# Tuning a nanobody interface on SdhE

The target is SdhE from Hydrogenovibrio, an assembly factor that helps attach FAD to succinate dehydrogenase. The site is mostly helical, taking in a stretch near the N-terminus, the helix that follows it and a patch farther along the chain. All structures and outcomes here are computed, so every statement about binding comes from a predicted interface and not from an experiment.

Target sequence: MYQLLTPTWQILTEELQRKALANACRRGNAETEVLLKPYVSQLKNEDERILFARLLEQEDQALFEWMMDEMQAPDEFRELIRNIRRHYLQVEGSF

Starting nanobody (VHH): QVQLVESGGGLVQAGGSLRLSCAASGRTFSGNAMGWFRQAPGKEREFVAVVSGDGSTTDYAHSVKGRFTISRDNAKNTVYLQMNSLKPEDTAVYYCAVIAIIPGQGLRDYWGQGTQVTVSS

Modelled complex:
């Protein structure tokens, strides 16, 4: 079980954590931001927000490769990446 | 280089008011949560108030709710703490903080050097 260890993260409310994560999706890569940012609203609990924050710590090239093929992702991120892609397709493809 | 500079501290009588400011330089933090912490002598640093990057969401320590108001001006890259109905137990060094998640570096807290607030009875 992993945690974000900074004093400021630990005191943030759920809404404040979501806003911090949404801001961190802005990485200078429009493709990555478009996939990641919509998913922030889907994070249900602290453990999911921490895992998403750990994903955001990764380098852009790695994230891009994993978004193209979740089987390239480390086991810890694979289900999360699958869910991010599924959510993106539902949002962008909704009728 | 990121710098956070607090100002507005000082000596005030109990029941009085002060307004603290914290100006950030070196980069823009308009999307980042900013907040205030304080540390009294011999005590651990404690949370006071925080505001979201867009200014719309706030949170306060229970001991200051109703007396303190946090706000921000993103055009000036500055966060404020309006402190009303001050009590002697509010005496502390007040620190500004910014919360950031940086790709490749992780979660980072940026801290100012602090401004002293002293409330006399």
């Amino acid at each position: 079980m992993y945690q974000l260890l900074t004093p400021t993260w630990q005191i943030l409310t759920e809404e404040l954590q979501r806003k911090a994560l949404a801001n961190a999706c802005r990485r200078g890569n429009a493709e990555t931001e478009v996939l990641l940012k919509p998913y922030v609203s889907q994070l249900k609990n602290e453990d999911e927000r921490i895992l998403f924050a750990r994903l955001l710590e990764q380098e852009d090239q790695a994230l891009f490769e994993w978004m193209m093929d979740e089987m390239q992702a480390p086991d810890e991120f694979r289900e999360l990446i699958r869910n991010i892609r599924r959510h993106y397709l539902q949002v962008e493809g909704s009728f | 280089q990121v710098q956070l500079v607090e100002s507005g501290g000082g000596l005030v009588q109990a029941g009085g008011s002060l307004r603290l400011s914290c100006a950030a330089s070196g980069r823009t933090f308009s999307g980042n949560a900013m907040g205030w912490f304080r540390q009294a002598p011999g005590k651990e640093r404690e949370f006071v108030a925080v505001v979201s990057g867009d200014g719309s969401t706030t949170d306060y320590a229970h001991s200051v709710k109703g007396r303190f108001t946090i706000s921000r001006d993103n055009a000036k890259n500055t966060v404020y703490l309006q402190m009303n109905s001050l009590k002697p137990e509010d005496t502390a060094v007040y620190y500004c903080a910014v919360i950031a998640i940086i790709p490749g570096q992780g979660l980072r807290d940026y801290w100012g050097q602090g401004t002293q607030v002293t409330v006399s009875s």

Numbering is sequential along each chain and follows no antibody scheme. Each variant is one mutation of the running best, which at first is the starting nanobody.

## CDR1 and CDR2 along the central helix

Asn32Ala trims a CDR1 side chain that only grazes target Asn23. With this mutation, the modelled complex seems about as tightly bound, and the running best is unchanged. Alanine grazes Asn23 too, which suggests that the amide contributes little.

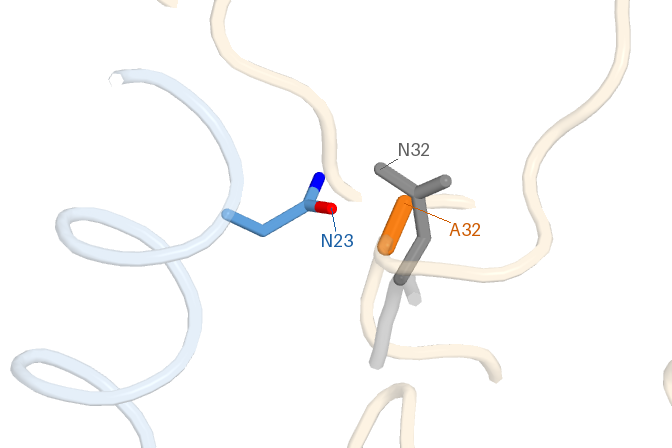
Asn32Ala beside target Asn23, with the old side chain in gray, the new one in orange and target residues in blue. Throughout, dashed lines are the polar contacts of just the one model drawn; some don't hold up in repeat predictions, and the text doesn't count them.

Next door, Ala33Val enlarges a residue that has no steady contact with the target. The predicted effect on binding is favorable, and this variant becomes the running best. Valine just reaches target Leu12, Leu16 and Ala20. All are nonpolar, so a small branched hydrocarbon plausibly fills spare room and shields them from water.

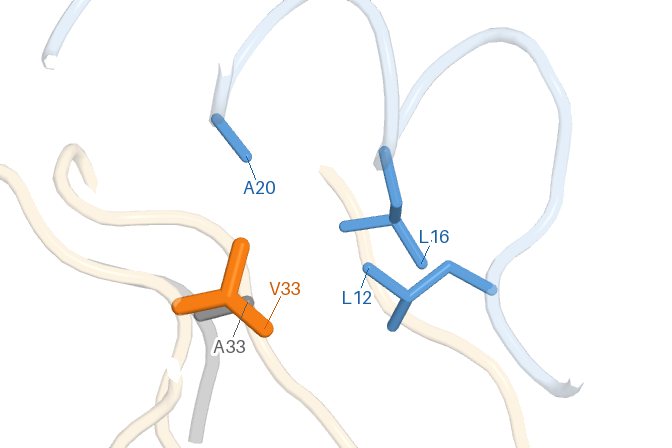
Ala33Val with target Leu12, Leu16 and Ala20.

In CDR2, Asp54Gly removes a side chain that forms a salt bridge with target Lys19. The variant is predicted to lower affinity and is dropped. Glycine makes no lasting contact. The lost charge pair is the likely cost, although glycine may also make the loop floppier.

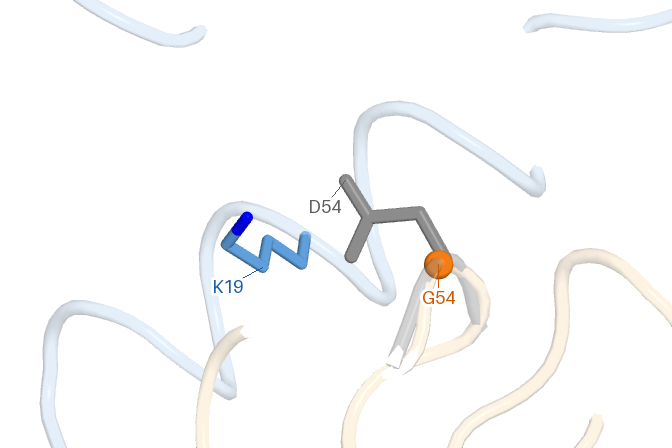
Asp54Gly with target Lys19.

## CDR3 and the target's N-terminal stretch

Asp109Asn neutralizes a CDR3 residue that hydrogen-bonds to target Thr8 and packs against it. The modelled complex seems more loosely bound, so aspartate stays. Asparagine has no steady contact, and framework Trp111 also comes off Thr8, while binder Asn32 picks up a hydrogen bond to target Asn23. A carboxylate accepts hydrogen bonds more strongly than an amide does, and it may be what holds this end of the interface in place.

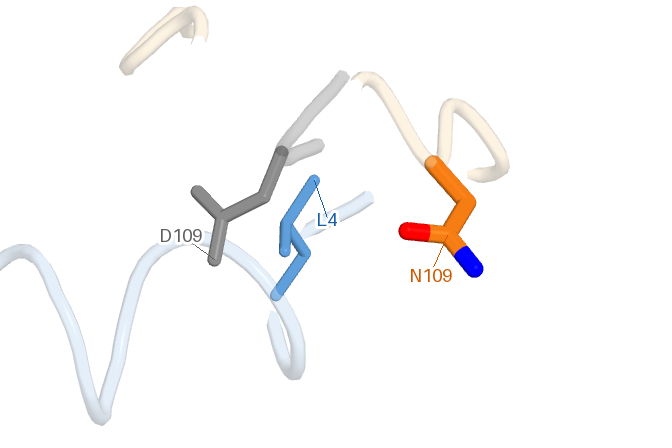
Asp109Asn near target Leu4, with the old binder laid onto the new pose.

Leu107Phe puts an aromatic ring where leucine rests on target Leu5, Thr6 and Trp9. The computed effect on binding is about neutral, and leucine is retained. Phenylalanine keeps Leu5 and Trp9 and reaches target Leu4 and Ala53, but gives up Thr6. This largely hydrophobic patch apparently has room for a ring, with the gains and the loss roughly cancelling.

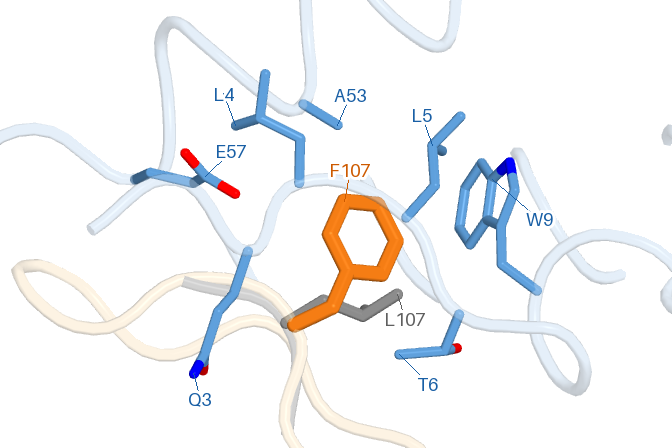
Leu107Phe among target residues including Leu4, Leu5, Thr6, Trp9 and Ala53.

## The helix face opposite CDR1 and CDR2

Val33Phe brings a ring to the position where valine lightly touches target Leu12, Leu16 and Ala20. This variant is predicted to lower affinity sharply and is discarded. The model cannot place it on the target with confidence, so there are no new contacts to interpret. A reasonable guess is that a rigid ring is too large for the space beside the helix.

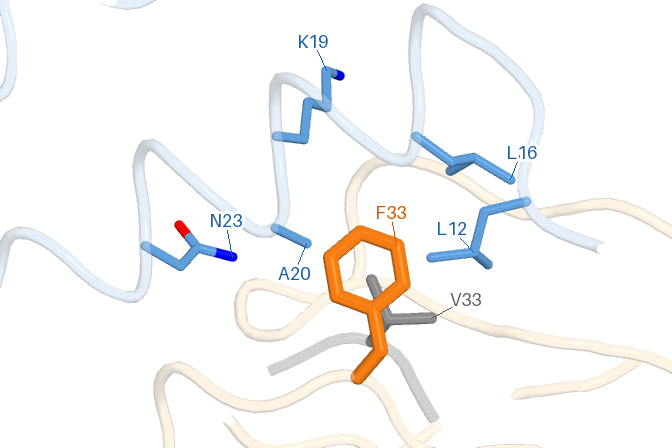
Val33Phe with target Leu12, Leu16, Lys19, Ala20 and Asn23.

Asp54Asn keeps the shape of the residue that pairs with target Lys19 but removes its charge. The complex is predicted to be more loosely bound, and aspartate is kept. Asparagine only brushes the lysine. Since both glycine and a neutral near-twin fall short, the negative charge is probably what matters here.

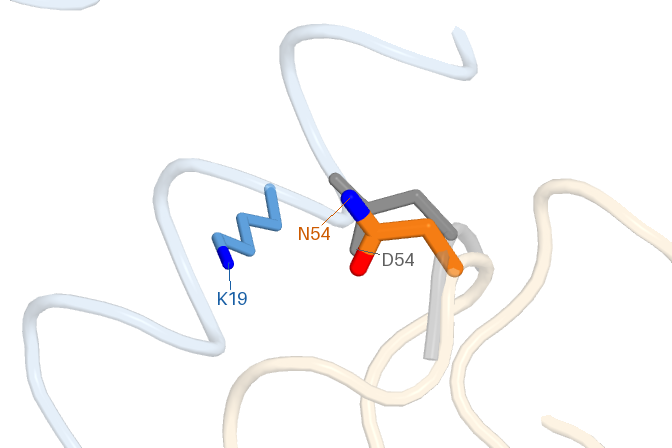
Asp54Asn with target Lys19.

Gly31His adds a side chain to a CDR1 residue whose backbone hydrogen-bonds to target Asn23. The predicted effect is detrimental, so glycine stays. Histidine packs against Asn23, but the backbone hydrogen bond is gone. Glycine may permit a close approach or a loop shape that the added packing cannot make up for.

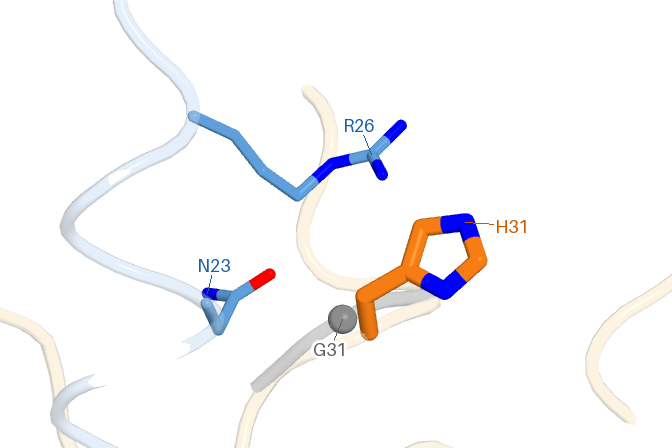
Gly31His with target Asn23 and Arg26.

Asn32His places the same ring one position along, where asparagine makes only glancing contact with target Asn23. The variant is predicted to roughly preserve affinity and is not carried forward. Histidine hydrogen-bonds to Asn23, and binder Ile101 gains contact with target Glu57. With alanine, asparagine and histidine all about equal, position 32 looks tolerant, perhaps because a hydrogen bond here merely replaces one to water.

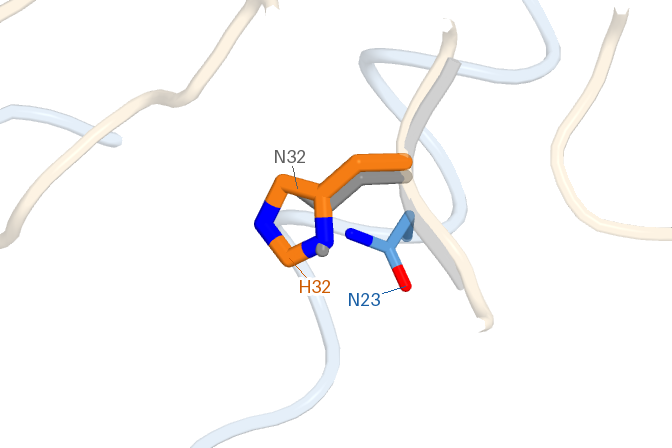
Asn32His with target Asn23.

Val33Met offers a longer, flexible side chain in place of valine's light contact with target Leu12, Leu16 and Ala20. The modelled complex seems more loosely bound, and valine remains. Methionine packs properly against those same residues and binder Ser52 meets target Lys19, but binder Ile99 loses target Leu12. The series suggests a small space that alanine underfills, valine fits, methionine crowds and phenylalanine overwhelms.

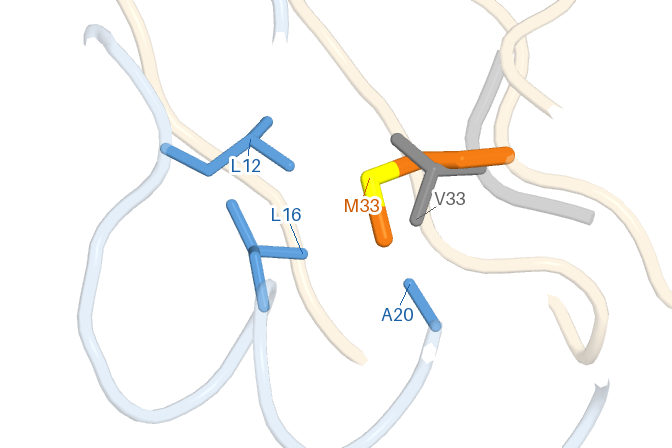
Val33Met with target Leu12, Leu16 and Ala20.

Ser52Ile swaps a small polar CDR2 residue, just within reach of target Leu16 and Lys19, for a branched hydrophobe. The computed effect on binding is strongly detrimental, and the mutation is rejected. Isoleucine packs on target Lys19 and Asn23, binder Asp59 reaches target Leu16, and binder Asp109 gains a hydrogen bond to the backbone of target Thr8.

However, the salt bridge from binder Asp54 to Lys19 breaks, and binder Phe47 and Val50 lose target Ile11 and Leu12, respectively. Such widespread changes suggest that the extra bulk shifts the whole nanobody on the helix.

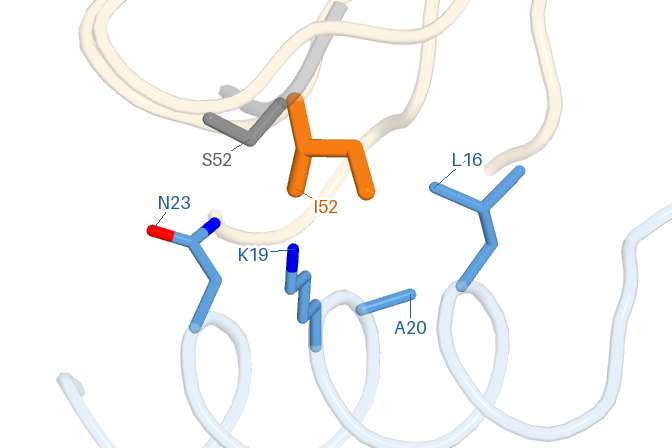
Ser52Ile with target Leu16, Lys19, Ala20 and Asn23, with the old binder laid onto the new pose.

Asp59Ser shortens a CDR2 residue that lies against target Thr13. The variant is predicted to lower affinity, so aspartate is retained. Serine makes only faint contact with target Thr13 and Leu16, although binder Val50 gains target Ile11. Serine may simply be too short, but size and charge change together, so the two cannot be separated.

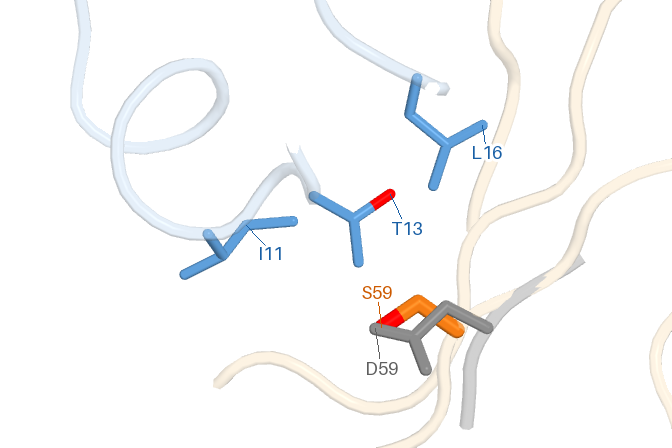
Asp59Ser with target Ile11, Thr13 and Leu16.

## CDR3 from Glu57 to Thr8 on the target

Gln105Lys introduces a positive charge at a residue that skims target Glu57. The modelled complex seems about as tightly bound, and the running best stands. Lysine also just skims the glutamate and forms no salt bridge, while binder Ile101 gains contact with Glu57. The side chain probably spends most of its time in solvent, where an opposite charge nearby earns little.

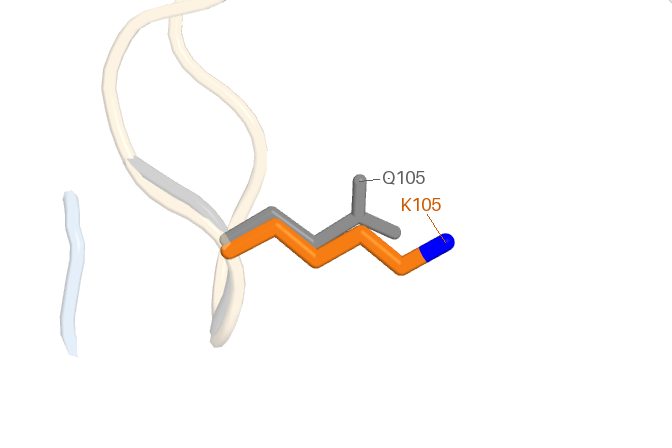
Asp109's CDR3 neighbor in close-up as Gln105Lys, with no target residue near enough to be drawn.

Asp109Tyr replaces the carboxylate that hydrogen-bonds and packs with target Thr8 by a large aromatic group. The predicted effect on binding is unfavorable, and aspartate stays. Tyrosine packs on target Leu5 and Pro7 and hydrogen-bonds to the Thr8 backbone, and binder Ile101 gains target Ala53 and Glu57. Meanwhile, binder Leu107 loses target Thr6, and Trp111 leaves Thr8. Taken with the asparagine result, this suggests that the threonine is best served by a compact, charged acceptor.

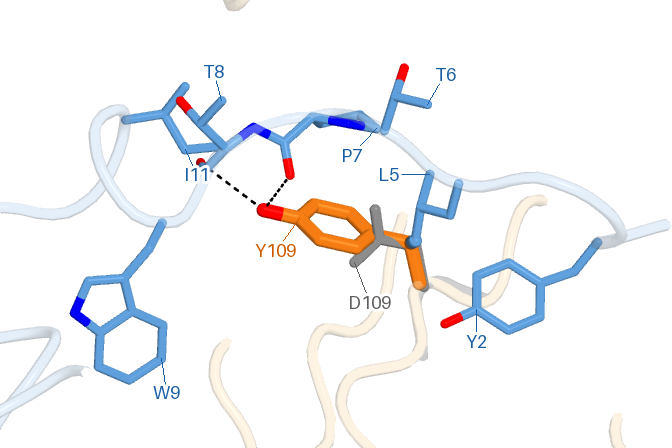
Asp109Tyr among target residues including Leu5, Thr6, Pro7 and Thr8.

Ile99Leu moves the branch point of a CDR3 side chain that sits against target Thr8 and Leu12. The variant is predicted to enhance affinity and becomes the running best, with Val33 carried along. Leucine keeps Thr8 and trades Leu12 for target Trp9. Around it, binder Val33 settles onto target Ala20, Val50 onto Ile11 and Ile101 onto Glu57, although Trp111 loses Thr8. Size is unchanged, so the benefit probably comes from a shape that lets the neighboring hydrophobes seat better.

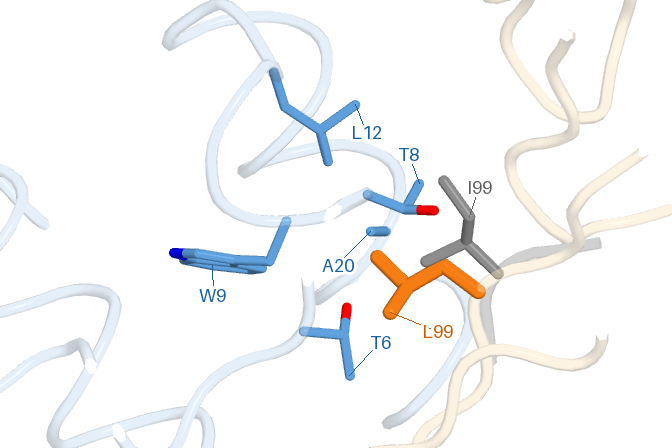
Ile99Leu with target Thr6, Thr8, Trp9, Leu12 and Ala20.

Leu107Met unbranches the residue that packs on target Leu5, Thr6 and Trp9 and whose backbone hydrogen-bonds to target Glu57. With this mutation, the modelled complex seems more tightly bound, and it is carried forward. Methionine makes the same contacts, so these do not explain the gain. Its flexible chain may follow the surface more closely than either leucine or phenylalanine can.

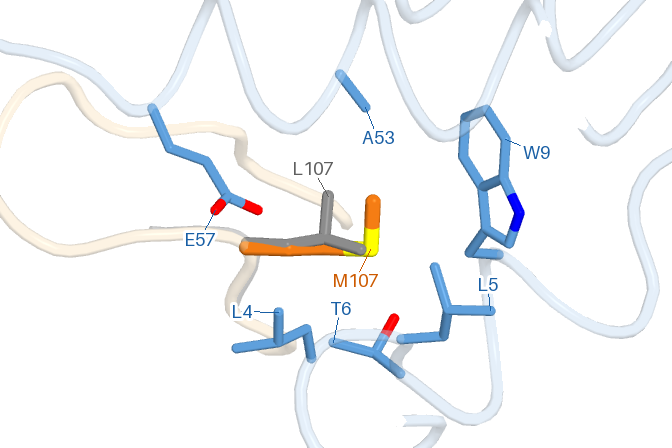
Leu107Met with target Leu4, Leu5, Thr6, Trp9, Ala53 and Glu57.

## The whole interface

The best design overall combines Ala33Val, Ile99Leu and Leu107Met. It is predicted to bind far better than the starting nanobody, and its interface is modelled with confidence.

Final nanobody: QVQLVESGGGLVQAGGSLRLSCAASGRTFSGNVMGWFRQAPGKEREFVAVVSGDGSTTDYAHSVKGRFTISRDNAKNTVYLQMNSLKPEDTAVYYCAVLAIIPGQGMRDYWGQGTQVTVSS

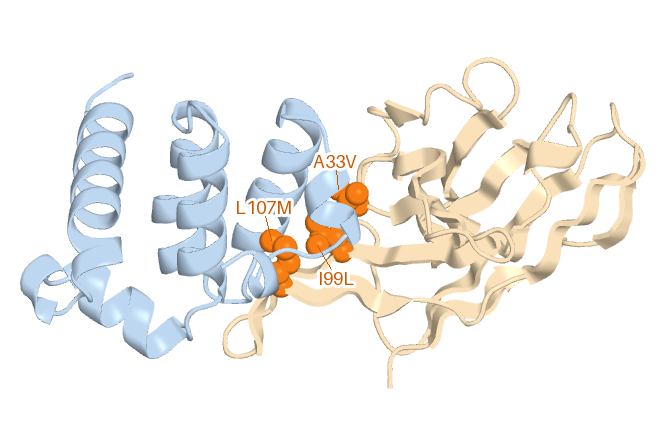
The whole final complex, with the target in pale blue, the binder in pale orange and the side chains that differ from the start as orange spheres.

## What SdhE wants from a binder

The predictions favor closely fitted, nonaromatic hydrophobes at binder positions 33, 99 and 107. That means valine facing target Ala20, leucine against target Thr8 and Trp9, and methionine across target Leu5, Thr6 and Trp9. They also favor keeping the binder's aspartates, with Asp54 paired to target Lys19, Asp109 hydrogen-bonded to target Thr6 and Thr8, and Asp59 against target Thr13.

Other binder residues support the modelled interface but were never varied. Phe37, Phe47, Val50 and Trp111 together cover the target from Pro7 to Leu12, while Ser56 and Thr57 hydrogen-bond to target Lys19, with Thr57 also bonding to Glu15. In CDR3, Ile101 packs on target Ala24, Leu56 and Glu57, Pro103 rests on target Arg27, and Gly104 bonds backbone to backbone with target Glu57.

Binder positions 32 and 105 appear indifferent to the substitutions tried. The predictions argue against neutralizing the aspartates and against adding bulk along the central helix, where Gly31, Val33 and Ser52 all fare better than their larger replacements. Extra contacts at one side chain are a poor trade when they displace a salt bridge, a backbone hydrogen bond or a neighbor's packing.